Target, a PqqD family protein from Bacteroides: MMIDNRILHTKNNLKLRKIGNQYMIVEVCDELINMSDVYSMNKTAANIWERIDKGGCTFDELLEFICDTYDVLKDKASYDLKKLLEEWESYGLIY

Starting antibody Fv: VH: EVQLVESGGGLVQPGGSLRLSCAASGFTLRRYKIHWVRQAPGKGLEWVASIIAYSGYISYADSVKGRFTISADTSKNTAYLQMNSLRAEDTAVYYCARDNLNIEVGFYDRAFHYWGQGTLVTVSS VL: DIQMTQSPSSLSASVGDRVTITCRASQSIYDYLAWYQQKPGKAPKLLIYSATTLQSGVPSRFSGSRSGTDFTLTISSLQPEDFATYYCQQLDSTPWTFGQGTKVEIK

Predicted structure:
């Protein structure tokens, strides 16, 4: 997706669950978890998801969050974040 | 076991149409990226189109835009490639392929992990 | 579009040889590169993704590396089943372009 710095939102019926030592995005439909639509992610991805899920986040705010939380170079973080958000948008996880 | 089975190939005249099917088993197609890749006889691989049925994501190679339509029927767990206005250069084995469903930071598994065995399309007078 | 220039186009080698195949991307693609093996009449098979990560079930004699926009597939000791055509593919952005292929033939 183009970097227009719009506010990103998680899709409303998707919830992050920690199951044992794993993080998963599950779809909740009519109070039930759709077991066929589970997305697995690492802790870093889960933290990024939660930041967006707490009222939305622009790309720049998310990049700042990552650079403040992790010891990473900004250019690398920016490139990786763009690719991550492209994938999440293509799968319909964010809008 | 993950399997992809292509069907619908055959001999068709230039300007004709053909619909390919990619039947998926061992997984639910709905949320995965499904790709079509073709290989002309004796030539290399060329990506054609991709779909994610759940989100409506679709992407095409420029060489097929406006002539080919990728689609899916999740109730049949099957993806399709509708090929119209066929040309001799569309002659190829058509494969369908699937990515893994990996959306993690720092480990971007972008690759075509599973492939069908292909179906031959011959466009000839 | 990102072009993938693969070399050599073909090579002849003996069982036991170390084989090296290269791909060059026309722009930075970071680690978004996969390698595939294809035998005649068969579908491609994924060997390596993310430039260096060995796919499950692929023998350890296969390895991948990256230096800038140059990517290398190495077979440390060629086996009879490794005579095939090898393709790289960039996965940075659409169109998901492949290299032209490298045919590895018996010497």
């Amino acid at each position: 997706m183009m970097i227009d710095n719009r506010i990103l939102h998680t899709k409303n019926n998707l919830k992050l669950r920690k199951i044992g030592n794993q993080y998963m995005i599950v779809e909740v439909c009519d109070e039930l978890i759709n077991m066929s639509d589970v997305y697995s992610m690492n802790k870093t991805a889960a933290n990024i998801w939660e930041r967006i899920d707490k009222g939305g986040c622009t790309f720049d705010e998310l990049l700042e969050f990552i650079c403040d939380t992790y010891d990473v170079l900004k250019d690398k973080a920016s490139y990786d974040l763009k690719k991550l958000l492209e994938e999440w948008e293509s799968y319909g996880l964010i809008y | 076991e993950v399997q992809l089975v292509e069907s619908g190939g055959g001999l068709v005249q230039p300007g004709g149409s053909l619909r390919l099917s990619c039947a998926a088993s061992g997984f639910t197609l709905r949320r995965y990226k499904i790709h079509w890749v073709r290989q002309a006889p004796g030539k290399g691989l060329e990506w054609v189109a991709s779909i994610i049925a759940y989100s409506g994501y679709i992407s095409y190679a420029d060489s097929v835009k406006g002539r080919f339509t990728i689609s899916a029927d999740t109730s049949k767990n099957t993806a399709y490639l509708q090929m119209n206005s066929l040309r001799a250069e569309d002659t190829a084995v058509y494969y369908c392929a699937r990515d893994n469903l990996n959306i993690e930071v720092g480990f971007y598994d972008r690759a075509f992990h599973y492939w069908g065995q292909g179906t031959l399309v011959t466009v000839s007078s | 579009d990102i072009q993938m220039t693969q070399s050599p186009s073909s090579l002849s080698a003996s069982v036991g040889d170390r084989v090296t195949i290269t791909c060059r991307a026309s722009q930075s693609i970071y680690d978004y590169l996969a390698w595939y093996q294809q035998k005649p009449g068969k579908a491609p098979k994924l060997l390596i993704y993310s430039a260096t990560t060995l796919q499950s079930g692929v023998p350890s004699r296969f390895s991948g590396s990256r230096s800038g926009t140059d990517f290398t597939l190495t077979i440390s000791s060629l086996q009879p089943e490794d005579f095939a055509t090898y393709y790289c593919q960039q996965l940075d952005s659409t169109p998901w372009t492949f290299g032209q292929g490298t045919k590895v033939e018996i010497k």

The site spans a target helix carrying Tyr79, Lys83, Glu87 and Tyr91, along with neighbouring strands and loops bearing Glu27, Asp37, Tyr39 and Met41. Antibody residues are marked HC (heavy chain) or LC (light chain) and numbered sequentially along each chain; unmarked residues are the target's. Every structure and binding effect here is computed, not measured. Each mutant is made from, and compared with, the best design so far, called the incumbent.

Q: What is the likely effect of asparagine in place of HC Asp99, in CDR-H3?

A: Likely no real change, so the incumbent stays. The aspartate has no steady contact with the target, and the asparagine only grazes Tyr91. The charge here appears dispensable.

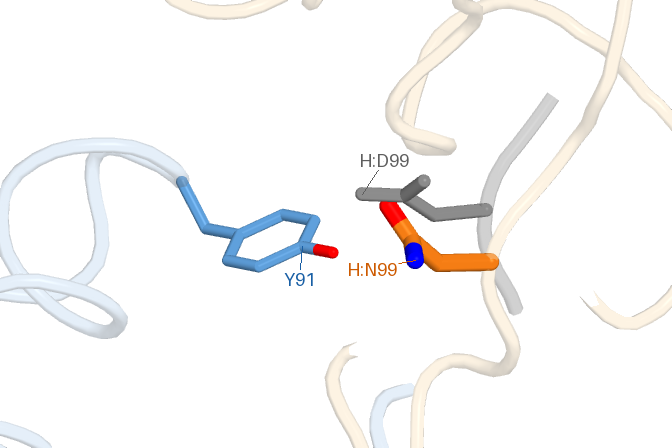
Asparagine in place of HC Asp99 beside Tyr91, with the old side chain gray, the new one orange and the target blue. Throughout, dashed lines are the polar contacts of just the one model drawn; the text follows the consensus of the predictions, so the two can differ.

Q: Should I worry that glutamine in place of HC Tyr108, in CDR-H3, might wreck binding?

A: No, it is predicted to leave binding alone, and the incumbent stays. Tyrosine brushes Asp80, while glutamine brushes Asp80, Lys83 and Leu84. With such light contact, the ring seems to contribute little in this design.

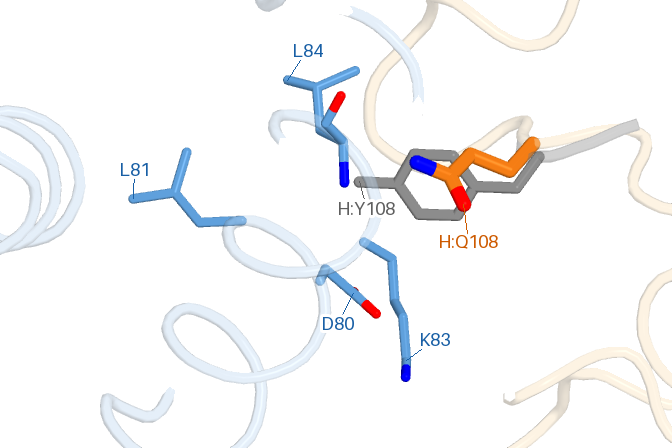
Glutamine in place of HC Tyr108, with Asp80, Lys83 and Leu84.

Q: Is complex formation favoured or disfavoured by alanine in place of HC Ser55, in CDR-H2?

A: Disfavoured, by prediction, so serine stays. Both residues lie against Tyr91, but only serine has a hydroxyl to hydrogen-bond with the backbone of Ser90. Losing that bond probably explains the decline.

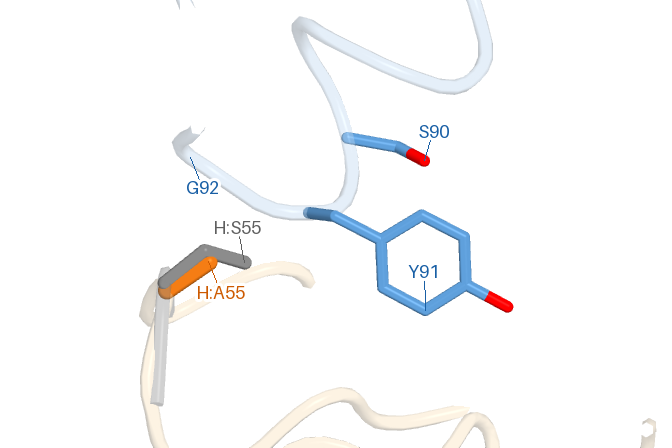
Alanine in place of HC Ser55, with Ser90 and Tyr91.

Q: Judge the mutant with phenylalanine in place of LC Tyr32, in CDR-L1: does binding drop?

A: No, predicted binding climbs, and this becomes the incumbent. Either ring rests against Tyr79 and Lys83. Elsewhere, HC Arg110 gains a hydrogen bond to the Lys83 backbone, while HC Lys33 loses contact with Tyr91. Shedding a hydroxyl with no steady partner may help, though the contacts do not settle the cause.

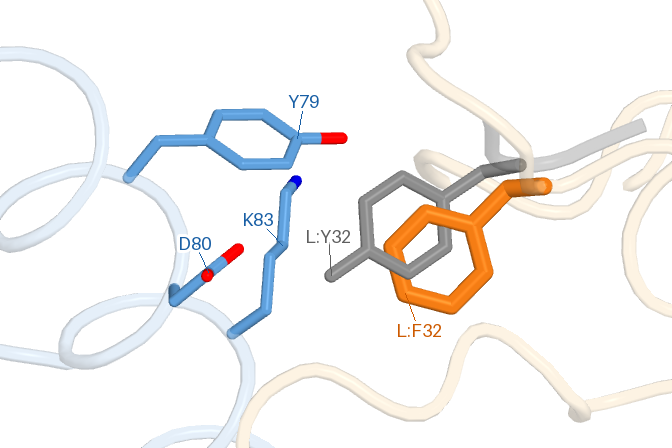
Phenylalanine in place of LC Tyr32, with Tyr79 and Lys83.

Q: What is the likely effect of arginine in place of HC Ile52, in CDR-H2?

A: Likely a large loss in binding, so isoleucine stays. It nestles against Ser90 and Tyr91, whereas the mutant cannot be placed reliably on the target. With no contacts to read, one can only suspect that a long, charged side chain fits poorly here.

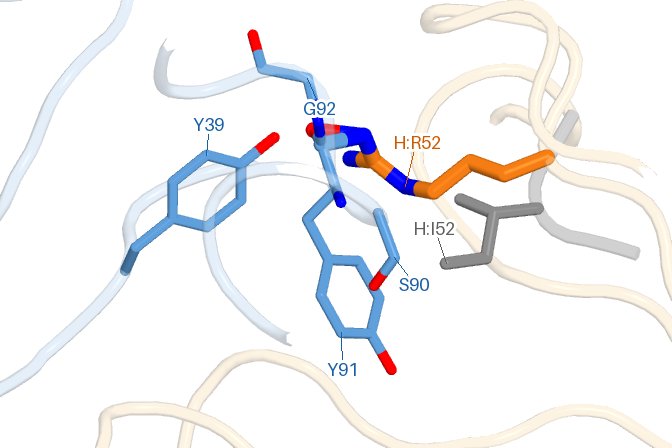
Arginine in place of HC Ile52, with Ser90 and Tyr91.

Q: Should I worry that phenylalanine in place of LC Asp92, in CDR-L3, might wreck binding?

A: Yes, binding is predicted to worsen sharply, and aspartate stays. It hydrogen-bonds to Tyr79 and holds Lys83 through a salt bridge and a backbone hydrogen bond. The mutant yields no trustworthy structure of the complex, plausibly because a nonpolar ring cannot replace the carboxylate's interactions.

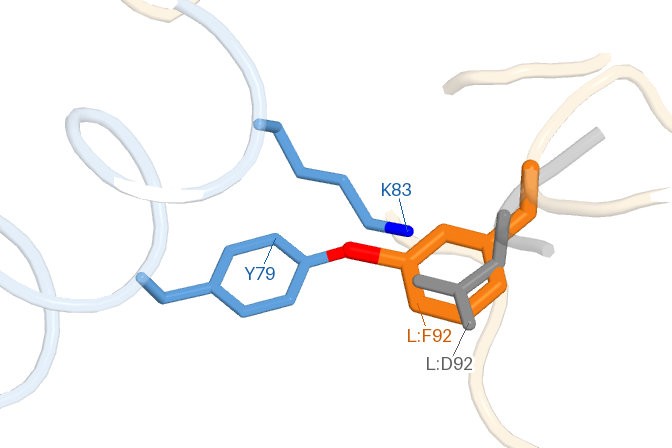
Phenylalanine in place of LC Asp92, with Tyr79 and Lys83.

Q: Is complex formation favoured or disfavoured by aspartate in place of HC Glu104, in CDR-H3?

A: Favoured, by prediction, and the substitution is carried forward. Both acids sit against Met41 and Asn42 and hydrogen-bond to the Asn42 backbone. The neighbouring HC Val105 now also reaches Asp80. The shorter side chain may seat the loop better while giving up less flexibility on binding.

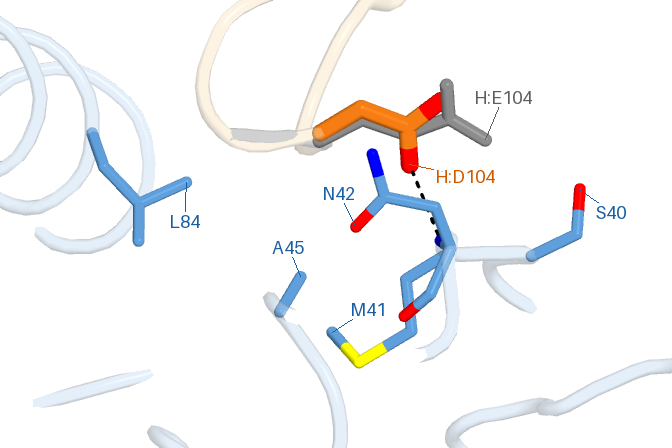
Aspartate in place of HC Glu104, with Met41 and Asn42.

Q: Judge the mutant with phenylalanine in place of HC Val105, in CDR-H3: does binding drop?

A: No, predicted binding rises, giving a new incumbent. Valine occupies a largely nonpolar pocket between helices, lined by Thr44, Ala45, Ile48, Asp80 and Leu84. Phenylalanine keeps those contacts and its backbone hydrogen bond to Asn42, and extends to Ile66 and Leu81. Filling the pocket more fully seems to outweigh the loss of HC Arg110's bond to the Lys83 backbone.

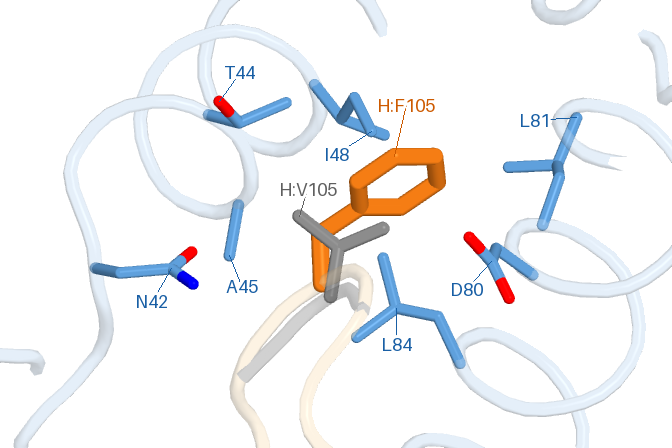
Phenylalanine in place of HC Val105, with Thr44, Ile48, Leu81 and Leu84.

Q: What is the likely effect of phenylalanine in place of HC Leu101, in CDR-H3?

A: Likely no real change, so leucine stays. Both side chains meet Tyr39 and Tyr91, so the ring finds no new partner. HC Arg31 loses its salt bridge to Glu27 and hydrogen bond to Tyr39, at no evident net cost.

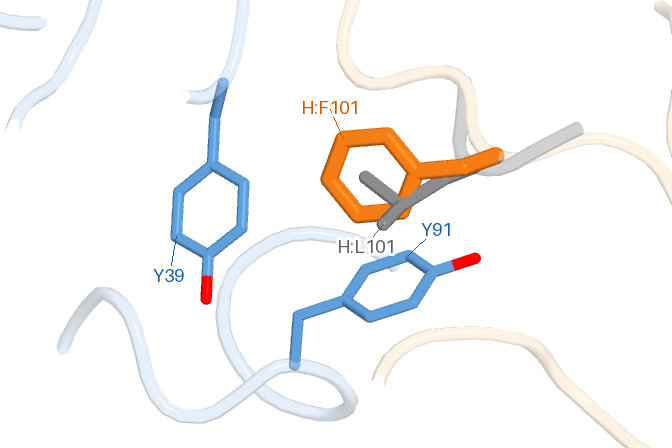
Phenylalanine in place of HC Leu101, with Tyr39 and Tyr91.

Q: Should I worry that tyrosine in place of HC Phe105, in CDR-H3, might wreck binding?

A: No, binding is expected to hold, and the incumbent keeps phenylalanine. Tyrosine makes the same pocket contacts, while HC Tyr54 loses a hydrogen bond to Lys11. The added hydroxyl finds no bonding partner, suggesting that the ring does the work.

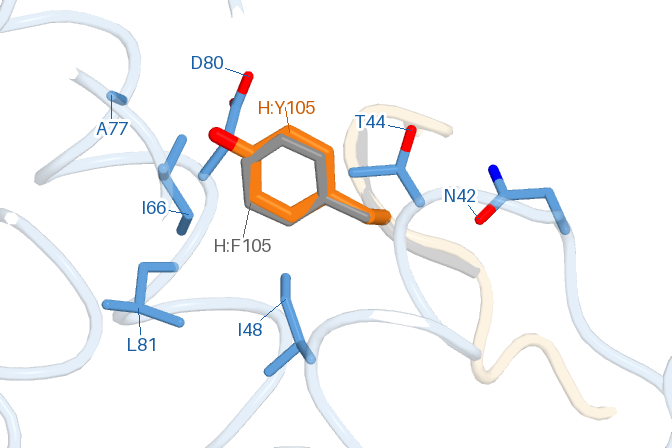
Tyrosine in place of HC Phe105, with Ile48, Ile66 and Leu81.

Q: Is complex formation favoured or disfavoured by proline in place of HC Leu101, in CDR-H3?

A: Disfavoured, by prediction, so leucine stays. Proline still touches Tyr39 and Tyr91, but HC Arg110 loses its salt bridge to Glu86, and HC Arg31 bonds to Tyr39 through its backbone instead of its side chain. Since phenylalanine is tolerated, proline's smaller size or constrained backbone may be responsible.

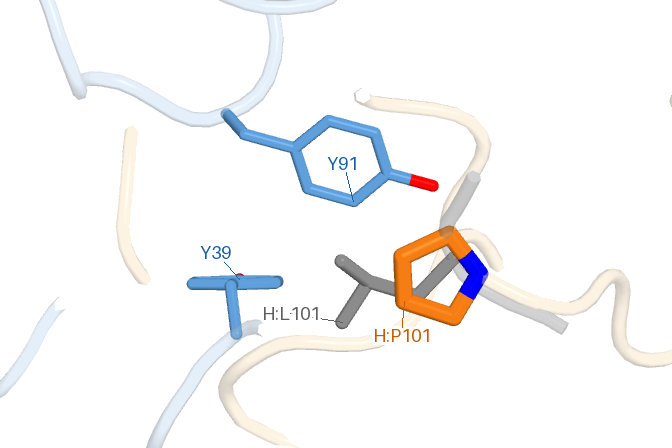
Proline in place of HC Leu101, with Tyr39 and Tyr91.

Q: Judge the mutant with proline in place of HC Ile52, in CDR-H2: does binding drop?

A: Yes, predicted binding drops steeply, and the incumbent stands. Proline keeps isoleucine's contact with Ser90 but loses Tyr91. HC Arg31 also gives up its salt bridges to Glu27 and Asp37, although HC Arg30 picks up Glu27. Proline may both fall short of the tyrosine and distort the loop.

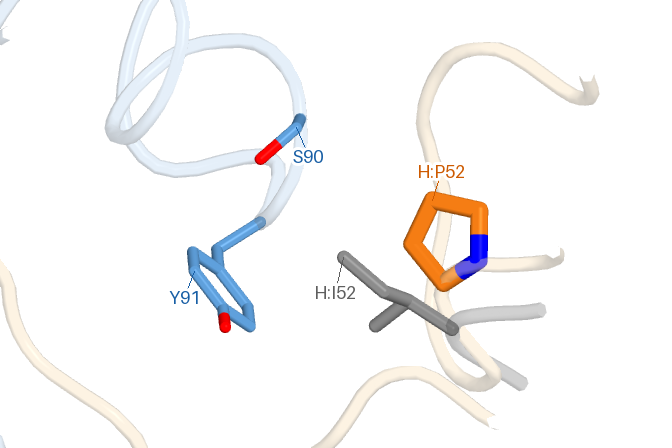
Proline in place of HC Ile52, with Ser90 and Tyr91.

Q: What is the likely effect of glutamate in place of LC Asp92, in CDR-L3?

A: Likely no real change, so aspartate stays. Glutamate preserves the bonds to Tyr79 and Lys83, salt bridge included, and also lies along the lysine. The carboxylate seems to matter more than the length of its tether.

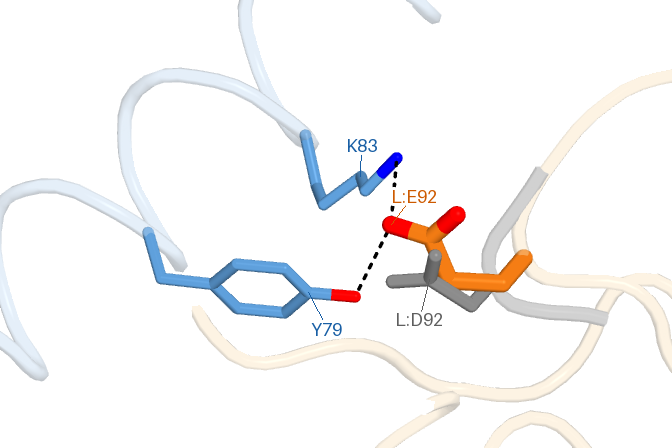
Glutamate in place of LC Asp92, with Tyr79 and Lys83.

Q: Should I worry that aspartate in place of HC Tyr54, in CDR-H2, might wreck binding?

A: No, predicted binding is about the same, and the incumbent stays. Tyrosine hydrogen-bonds to Lys11, whereas aspartate merely skims Tyr39. HC Arg31 lets go of Glu27 and Tyr39 and bonds to the Val38 backbone. This part of the interface appears able to rearrange cheaply.

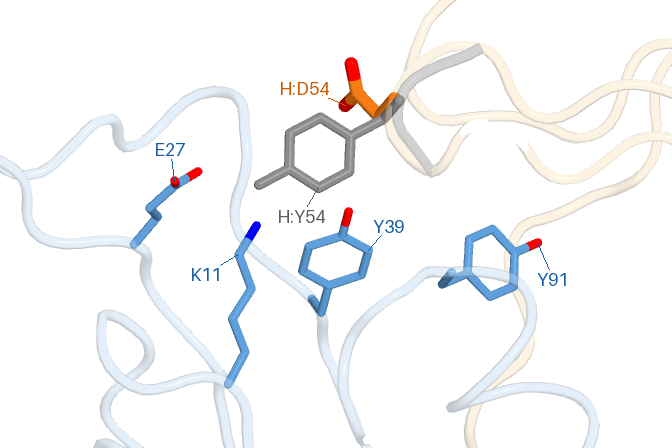
Aspartate in place of HC Tyr54, with Lys11, Glu27 and Tyr39.

Q: Is complex formation favoured or disfavoured by arginine in place of LC Asp92, in CDR-L3?

A: Strongly disfavoured, by prediction, so aspartate stays. Arginine forms a salt bridge to Glu86 but abandons Tyr79 and Lys83, and HC Tyr108 loses its contacts with Lys76 and Tyr79. Together with the phenylalanine and glutamate mutants, this suggests that the position needs a negative charge facing Lys83.

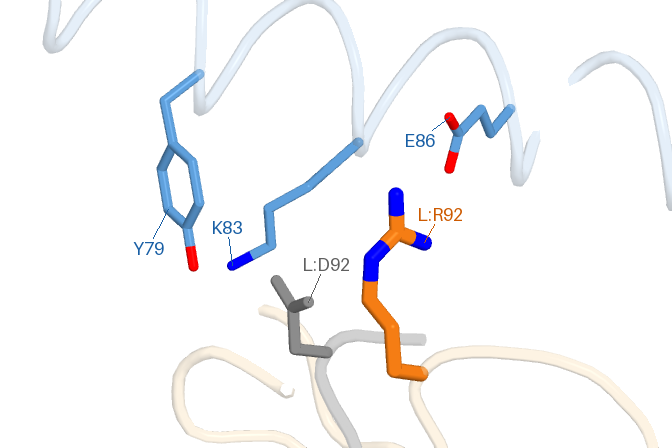
Arginine in place of LC Asp92, with Tyr79, Lys83 and Glu86.

Q: Judge the mutant with histidine in place of HC Ile52, in CDR-H2: does binding drop?

A: No, predicted binding holds steady, and isoleucine stays. Histidine retains contact with Tyr91 and hydrogen-bonds to the Ser90 backbone. Given the arginine and proline results, a medium-sized side chain that reaches Tyr91 seems sufficient, even a polar one.

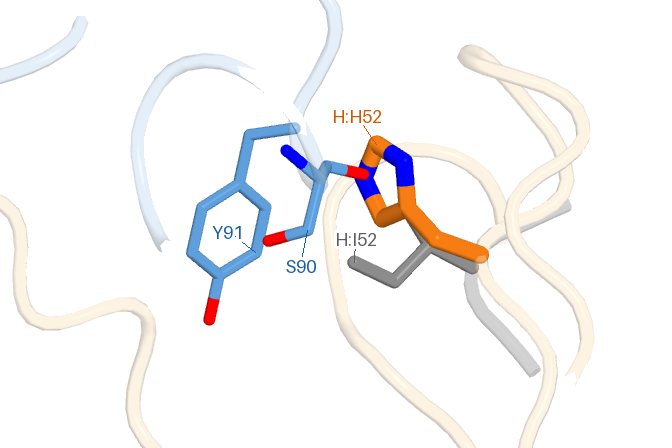
Histidine in place of HC Ile52, with Ser90 and Tyr91.

The best design overall combines LC Phe32, HC Asp104 and HC Phe105, and is predicted to bind far better than the start, with a confidently modelled interface.

Final sequence: VH: EVQLVESGGGLVQPGGSLRLSCAASGFTLRRYKIHWVRQAPGKGLEWVASIIAYSGYISYADSVKGRFTISADTSKNTAYLQMNSLRAEDTAVYYCARDNLNIDFGFYDRAFHYWGQGTLVTVSS VL: DIQMTQSPSSLSASVGDRVTITCRASQSIYDFLAWYQQKPGKAPKLLIYSATTLQSGVPSRFSGSRSGTDFTLTISSLQPEDFATYYCQQLDSTPWTFGQGTKVEIK

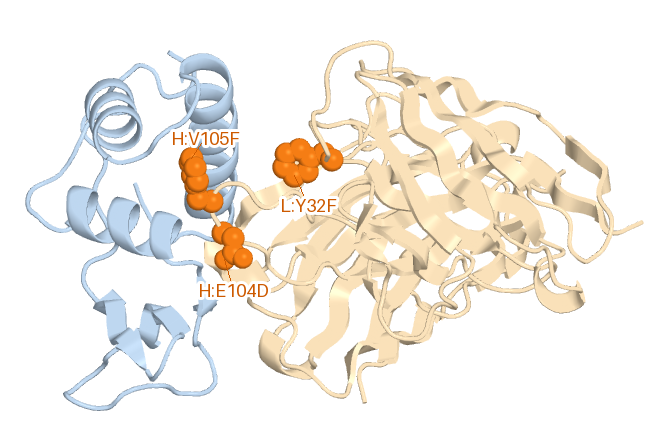
The final complex, with the target pale blue, the binder pale orange and the substituted side chains as orange spheres.

For this target, the predictions favour an aromatic ring at HC 105, filling the pocket around Ile48, Ile66, Leu81 and Leu84, with aspartate preceding it beside Asn42. Around Tyr79 and Lys83, they favour phenylalanine at LC 32 and either acid at LC 92. Around Tyr91, they favour isoleucine or histidine at HC 52, serine at HC 55, and leucine or phenylalanine at HC 101. HC Ile103, against Met41 and Trp88, and the salt bridges from HC Arg31, Lys33 and Arg110 also feature in the modelled interface, but these residues are never substituted. HC 54, 99 and 108 each tolerate the substitution tried.

The predictions argue against phenylalanine or arginine at LC 92, arginine or proline at HC 52, proline at HC 101, and removing the hydroxyl at HC 55.